# Recognizing a strand and helix on a ubiquitin-like domain

A site that mixes exposed backbone, nonpolar side chains and carboxylates asks a binder to satisfy polar groups while fitting closely enough to displace water. Here such a site spans a strand, a helix and nearby loops of a ubiquitin-like domain-containing protein from Flavobacteriaceae. All structures and outcomes below are predictions, with no affinity measurements behind them.

Target sequence: MADVTVNFKHPTDGRVISVTLDDSMTGQEVIGELIANEFVPASSEGYNIAIKGGRQLTNGKTLLENEVKDNDTIRVIPATDAGNITF

Starting minibinder, 71 residues: NENRPEVYLVEVLINRRDGRRVEFQMIVPMSARDFRRYLRRLIRRARRHYRGDRVRIRIRNGGEELVIDLN

Folding the sequences together gives this model.
């Protein structure tokens, strides 16, 4: 187990925050931390997260299993975007 | 003037019961009025979400610092 420091990019306003996390945390747990710390609002449809320039994380896998690296930028994506594509 | 935009540096340090640590570092541009509402909401959510964890919120603005220890 080790800490990883990453940047999260807000889905609508582009704000970026720095977060240090245990790499044994799952993608789903990380999304819960973002909500608890008022970075994004709670959503019944949920969120996905994706490494910038890479693939979407599997929410049931840990950051280590998703191959998240120190200083990665991770985009937060509302799960309701399937019918609307926004940039 | 409490409506004037300011910049708050907000750090949230969480020591979870399970031994895992989480640290947020956020730049929060808001008026003092809006920041009080934001801070009240942040404290309320952190108390609820992090029951049984040790949580410290550190806020810096204009050379001043406030530290809040939850739980």
């Amino acid at each position: 187990m080790a800490d990883v420091t990453v940047n999260f990019k807000h889905p609508t306003d582009g704000r970026v925050i720095s977060v240090t996390l245990d790499d044994s945390m799952t993608g789903q747990e990380v999304i819960g931390e973002l909500i608890a710390n008022e970075f994004v609002p709670a959503s019944s449809e949920g969120y996905n997260i994706a490494i910038k320039g890479g693939r979407q994380l599997t929410n049931g896998k840990t950051l280590l299993e998703n191959e998240v690296k120190d200083n990665d930028t991770i985009r937060v994506i509302p799960a309701t975007d399937a019918g609307n594509i926004t940039f | 003037n409490e409506n004037r935009p300011e910049v708050y540096l907000v750090e949230v340090l969480i020591n979870r019961r399970d031994g895992r640590r989480v640290e947020f570092q956020m730049i929060v541009p808001m008026s003092a009025r809006d920041f009080r509402r934001y801070l009240r909401r942040l404290i309320r959510r952190a108390r609820r979400h992090y029951r049984g964890d040790r949580v410290r919120i550190r806020i810096r603005n204009g050379g001043e610092e406030l530290v809040i220890d939850l739980n």

Each step makes substitutions in the reference, the best design up to that point.

## Step 1: H49Y

The binder bearing H49Y is predicted to outperform the starting design. In the binder's helix, His49 rests against target Ala36, whereas Tyr49 also reaches Gly32. Glycine leaves the surface of the target helix exposed, and the larger ring plausibly covers it better. This variant becomes the reference.

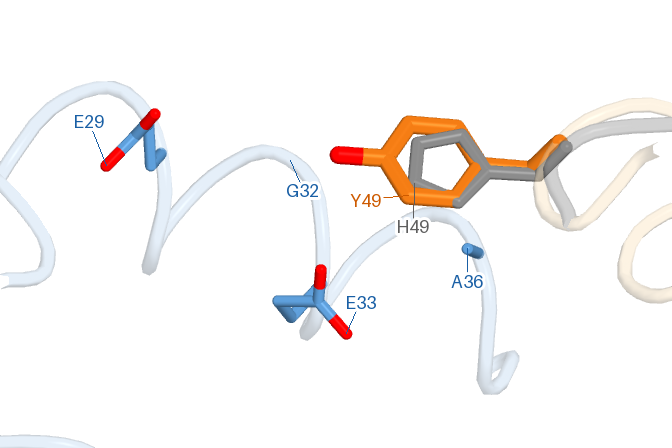
H49Y near target Gly32 and Ala36, with the old side chain gray, the new one orange and target residues blue. Here and below, any dashes link polar atoms that lie close in one sampled model; a bond that most other predictions lack is treated as absent in the text.

## Step 2: L42Y

L42Y brings a possible loss of predicted affinity. Tyrosine keeps this helix position's contacts with target Asn37 and Glu38 and adds a hydrogen bond to Asn37. Although new hydrogen bonds also form along the binder's strand, its Arg41 loses packing against Glu38 and its Tyr49 leaves Gly32. The bulkier ring may unseat the helix, and Leu42 stays.

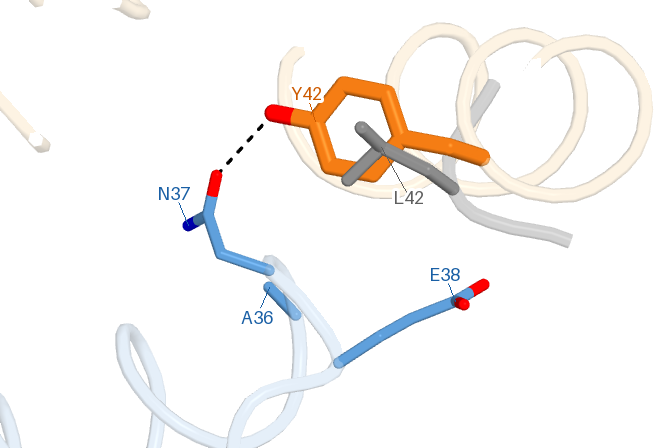
L42Y beside target Ala36, Asn37 and Glu38.

## Step 3: R21N/E23P

Checked in silico, R21N/E23P looks like a large downgrade, with no reliable bound arrangement. In the binder's second strand, Arg21 only grazes the target, but Glu23 pairs backbone to backbone with target Thr20. Proline lacks an amide hydrogen and distorts strands, making it the likelier cause, though the substitutions are not separated here. Neither is kept.

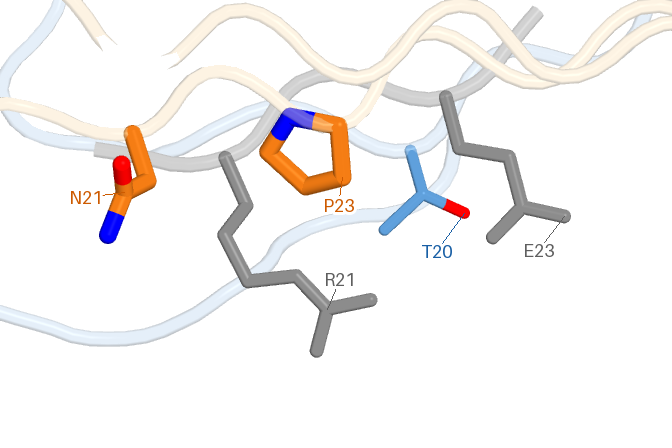
R21N/E23P, with target Thr20.

## Step 4: F24M

Carrying F24M, the binder is predicted to fall far below the reference. From the second strand, Phe24 contacts target Ile17, Val19, Glu33, Leu34 and Asn37, bridging the target's strand and helix. Methionine misses Leu34, and binder Leu42 loses Glu38. A flexible chain probably fills this space less well than a rigid ring, so Phe24 remains.

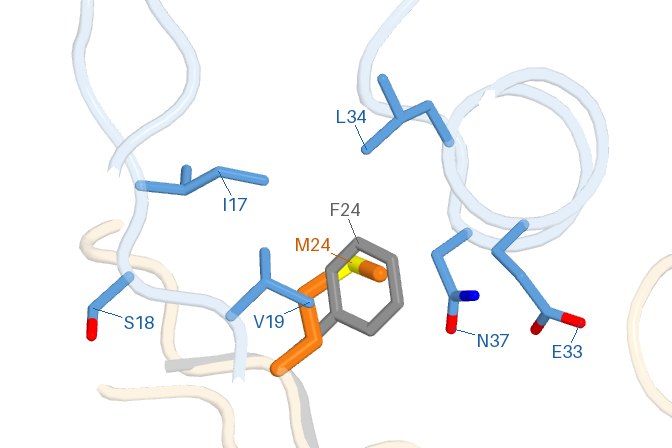
F24M among target Ile17, Val19, Glu33, Leu34 and Asn37.

## Step 5: R20M

The R20M binder performs far worse than the reference in the model and finds no dependable placement. Arg20, in the second strand, lies against target Asp22 and Met25 and forms a salt bridge with Glu29. Methionine offers a long chain without the charge this acidic patch appears to need. Arg20 is retained.

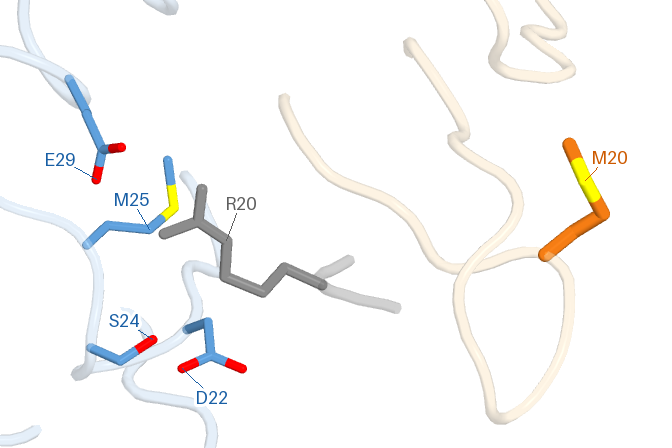
R20M laid onto the earlier design's pose, near target Asp22, Met25 and Glu29.

## Step 6: M26R

M26R signals a large drop in predicted affinity. Further along that strand, Met26 touches target Ile17, while arginine instead hydrogen-bonds to the side chain and backbone of Asn37. More hydrogen bonds appear elsewhere, but binder Leu42 loses Asn37 and Glu38. The polar gains seem a poor exchange for the lost packing, and Met26 stays.

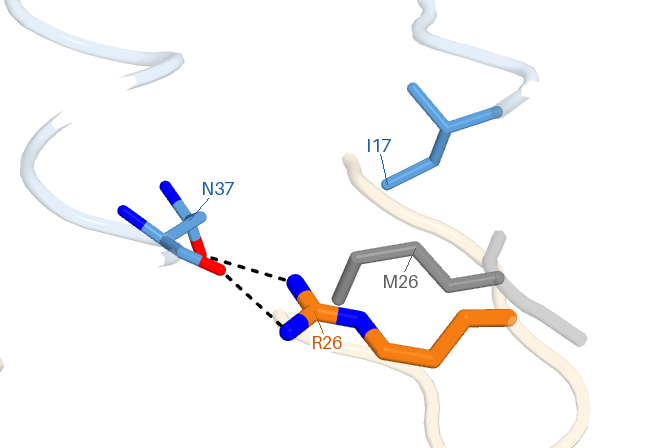
M26R with target Ile17 and Asn37.

## Step 7: R16F

On computation, R16F looks like a downgrade. Arg16, in the binder's first strand, forms a salt bridge with target Glu33; phenylalanine touches that residue but cannot offset its charge. Binder Arg21 gains a backbone bond, while Val22, Leu42 and Tyr49 each lose packing. The missing charge partner is a likely cause, and Arg16 is kept.

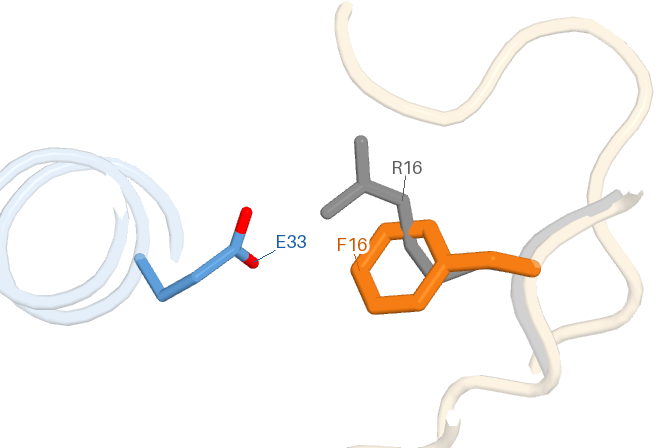
R16F beside target Glu33.

## Step 8: Y38F

With Y38F, the binder is predicted to match the reference. In the reference's helix, Tyr38 only skims target Asn37 and Glu38, and phenylalanine settles against Glu38. The hydroxyl appears to contribute little at this edge of the interface. Without a gain, Tyr38 remains.

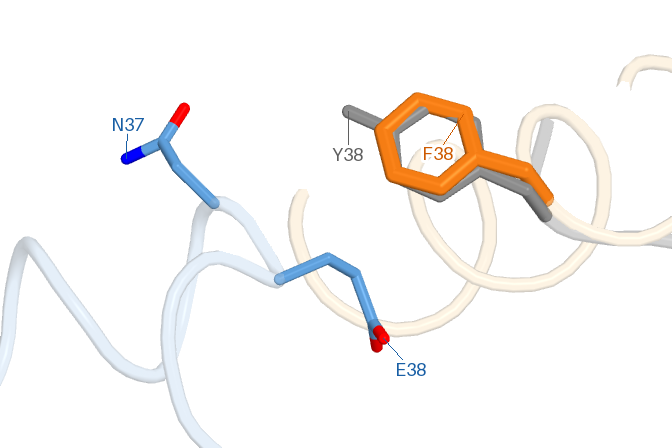
Y38F near target Asn37 and Glu38.

## Step 9: R41Y

The binder bearing R41Y is expected to bind far less well than the reference. Tyrosine keeps this helix position against target Glu38 but removes the salt bridge. Binder Leu42 also loses Glu38, while Arg45 gains Ala36. As in step 7, a ring seems unable to replace a charge partner, and Arg41 stays.

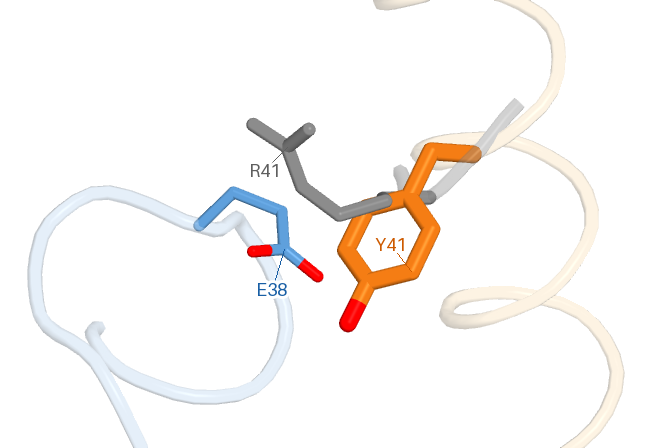
R41Y beside target Glu38.

## Step 10: R45S

R45S offers a possible gain in predicted affinity. One helical turn beyond Arg41, binder Arg45 also forms a salt bridge with target Glu38. Serine gives this up, still touches Glu38 and hydrogen-bonds to the backbone of Ala36. With Arg41 already serving the carboxylate, a short hydrogen-bonding side chain may be more useful than another arginine. Ser45 joins Tyr49 in the reference.

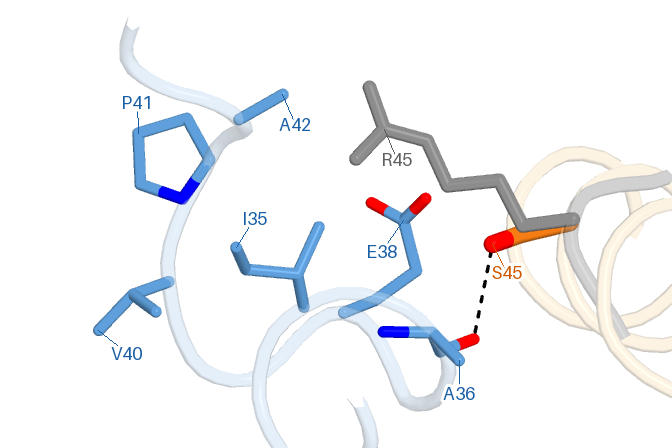
R45S near target Ile35, Ala36 and Glu38.

## Step 11: R21Q

In silico, R21Q makes no clear difference. Either side chain at this strand position makes only marginal contact with target Thr20, Leu21 and Asp22. That tolerance fits the suspicion of proline in step 3, although asparagine alone is untested. Arg21 remains.

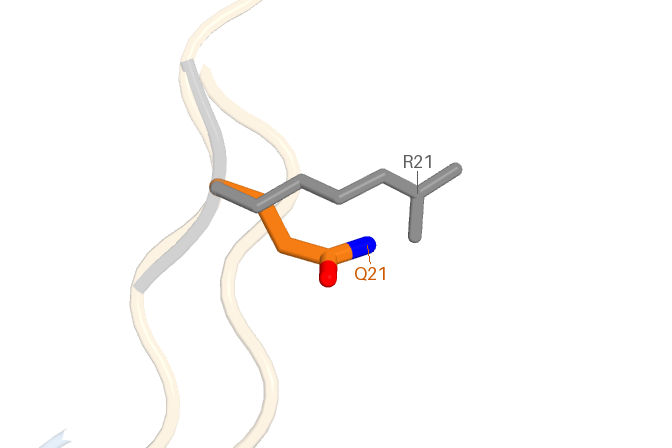
R21Q, with no target residue close enough to be drawn.

## Step 12: F24L

Carrying F24L, the binder is predicted to underperform the reference. Leucine keeps target Val19 and Asn37 but loses Ile17, Glu33 and Leu34, again suggesting that the space suits an aromatic ring. The contacts do not explain why leucine costs less than methionine did. Phe24 is retained.

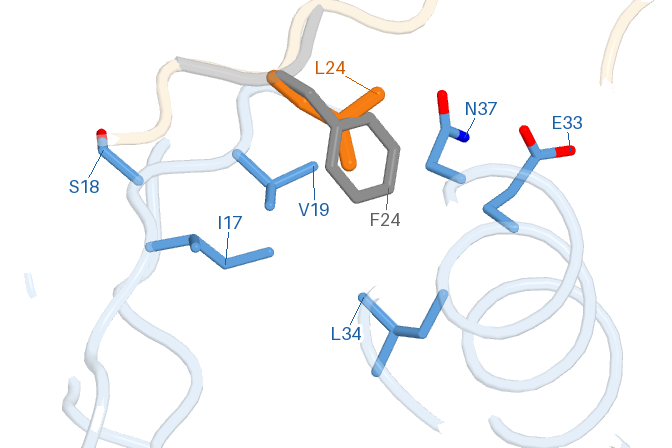
F24L among target Ile17, Val19, Glu33, Leu34 and Asn37.

## Step 13: Q25F

The Q25F binder trails the reference in predicted binding. Both glutamine and phenylalanine at this strand position pair with the backbone of target Ser18, so the contacts leave the loss unexplained. A nonpolar ring may be ill suited to the polar face of the target strand. Gln25 stays.

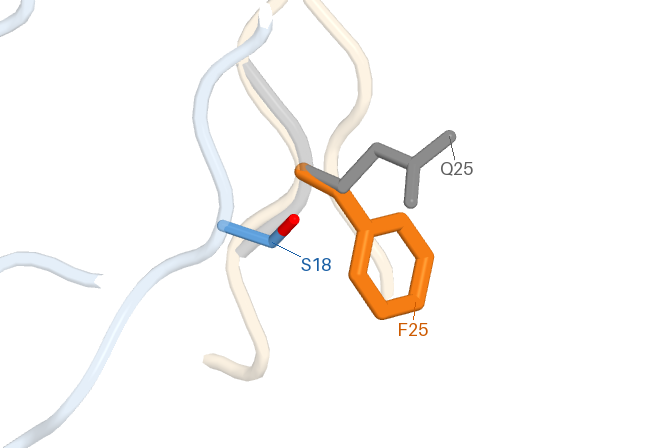
Q25F beside target Ser18.

## Step 14: Y49R

Y49R points to a possible loss of predicted affinity. Arginine keeps target Ala36 and adds a salt bridge to Glu33, but gives up Gly32, while binder Val22 loses Glu33. Since binder Arg16 already pairs with that carboxylate, covering the helix surface may matter more than extra charge. Tyr49 is kept.

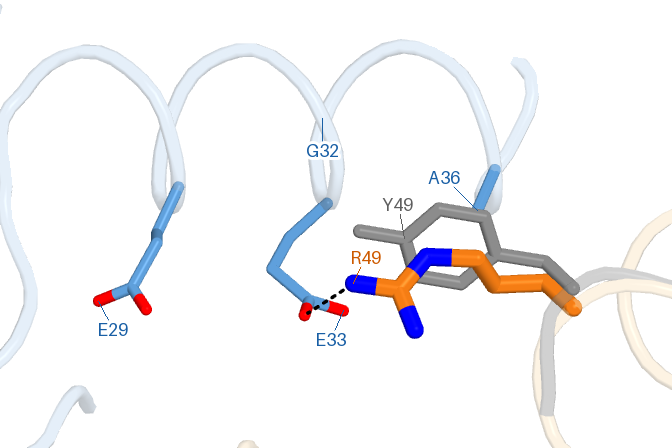
Y49R near target Gly32, Glu33 and Ala36.

## Step 15: E23H/Q25R

Checked computationally, E23H/Q25R looks like an upgrade. Both strand positions preserve their backbone pairing, His23 with target Thr20 and Arg25 with Ser18. Arg25 also lies against Ser18 and adds hydrogen bonds to Ser18 and Thr20, while binder Val22 loses Glu33. These bonds may help, as may removing a negative charge near an acidic target, but neither substitution can be credited alone. Both enter the reference.

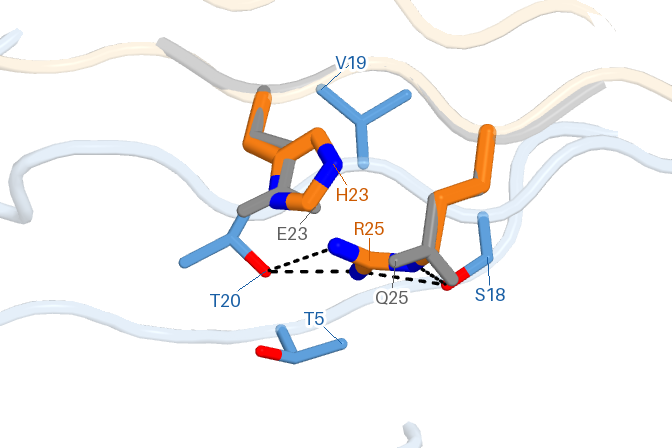
E23H/Q25R opposite target Ser18, Val19 and Thr20.

## Step 16: Y49F

With Y49F, the binder is predicted to equal the reference. Phenylalanine covers target Gly32 and Ala36 just as tyrosine does. Together with the poorer histidine and arginine variants, this suggests that the six-membered ring matters and the hydroxyl is dispensable. Tyr49 remains.

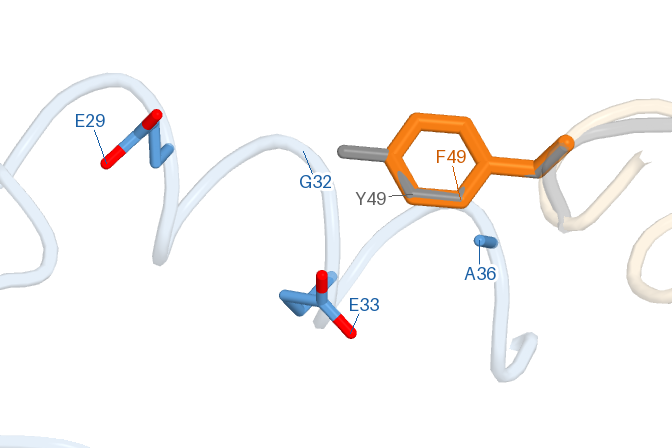
Y49F near target Gly32 and Ala36.

## The final design

The best design is that of step 15, carrying E23H/Q25R/R45S/H49Y. It is predicted to bind far better than the starting design, with a confidently modelled interface.

Final sequence: NENRPEVYLVEVLINRRDGRRVHFRMIVPMSARDFRRYLRRLIRSARRYYRGDRVRIRIRNGGEELVIDLN

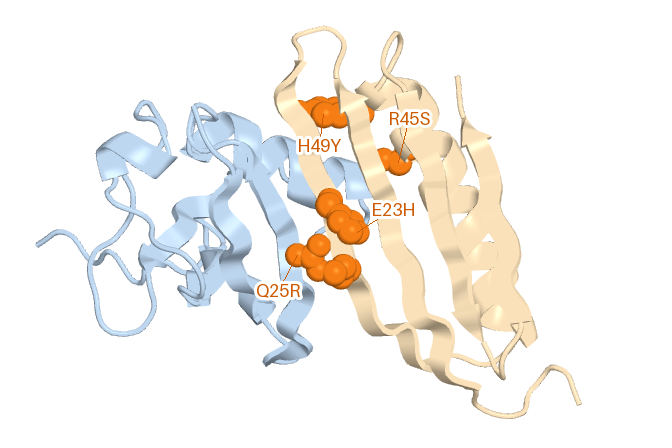
The final complex, with the target pale blue, the binder pale orange and side chains that differ from the start as orange spheres.

## What this target wants

The predictions favor a binder strand whose positions 23 and 25 pair with the backbone of target Thr20 and Ser18, with histidine and arginine the best combination tried. Around this pairing, they favor Phe24 between the target's strand and helix, Met26 against Ile17, and compact Leu42 against Asn37 and Glu38.

Binder arginines 16, 20 and 41 are preferred as partners for target Glu33, Glu29 and Glu38, respectively. Position 45 does better with a serine bonded to the Ala36 backbone, and position 49 with tyrosine or phenylalanine over Gly32 and Ala36. Binder Val22, against Leu21 and Met25, and Tyr50, hydrogen-bonded to Glu33 and Asn37, also form part of the interface but are untested. Positions 21 and 38 tolerate the conservative single substitutions tried.

The predictions argue against removing those key charges, replacing the ring at 24 with an aliphatic chain, placing phenylalanine at 25 and, probably, putting proline in the pairing strand. They also disfavor new hydrogen bonds or salt bridges that come at the expense of close packing.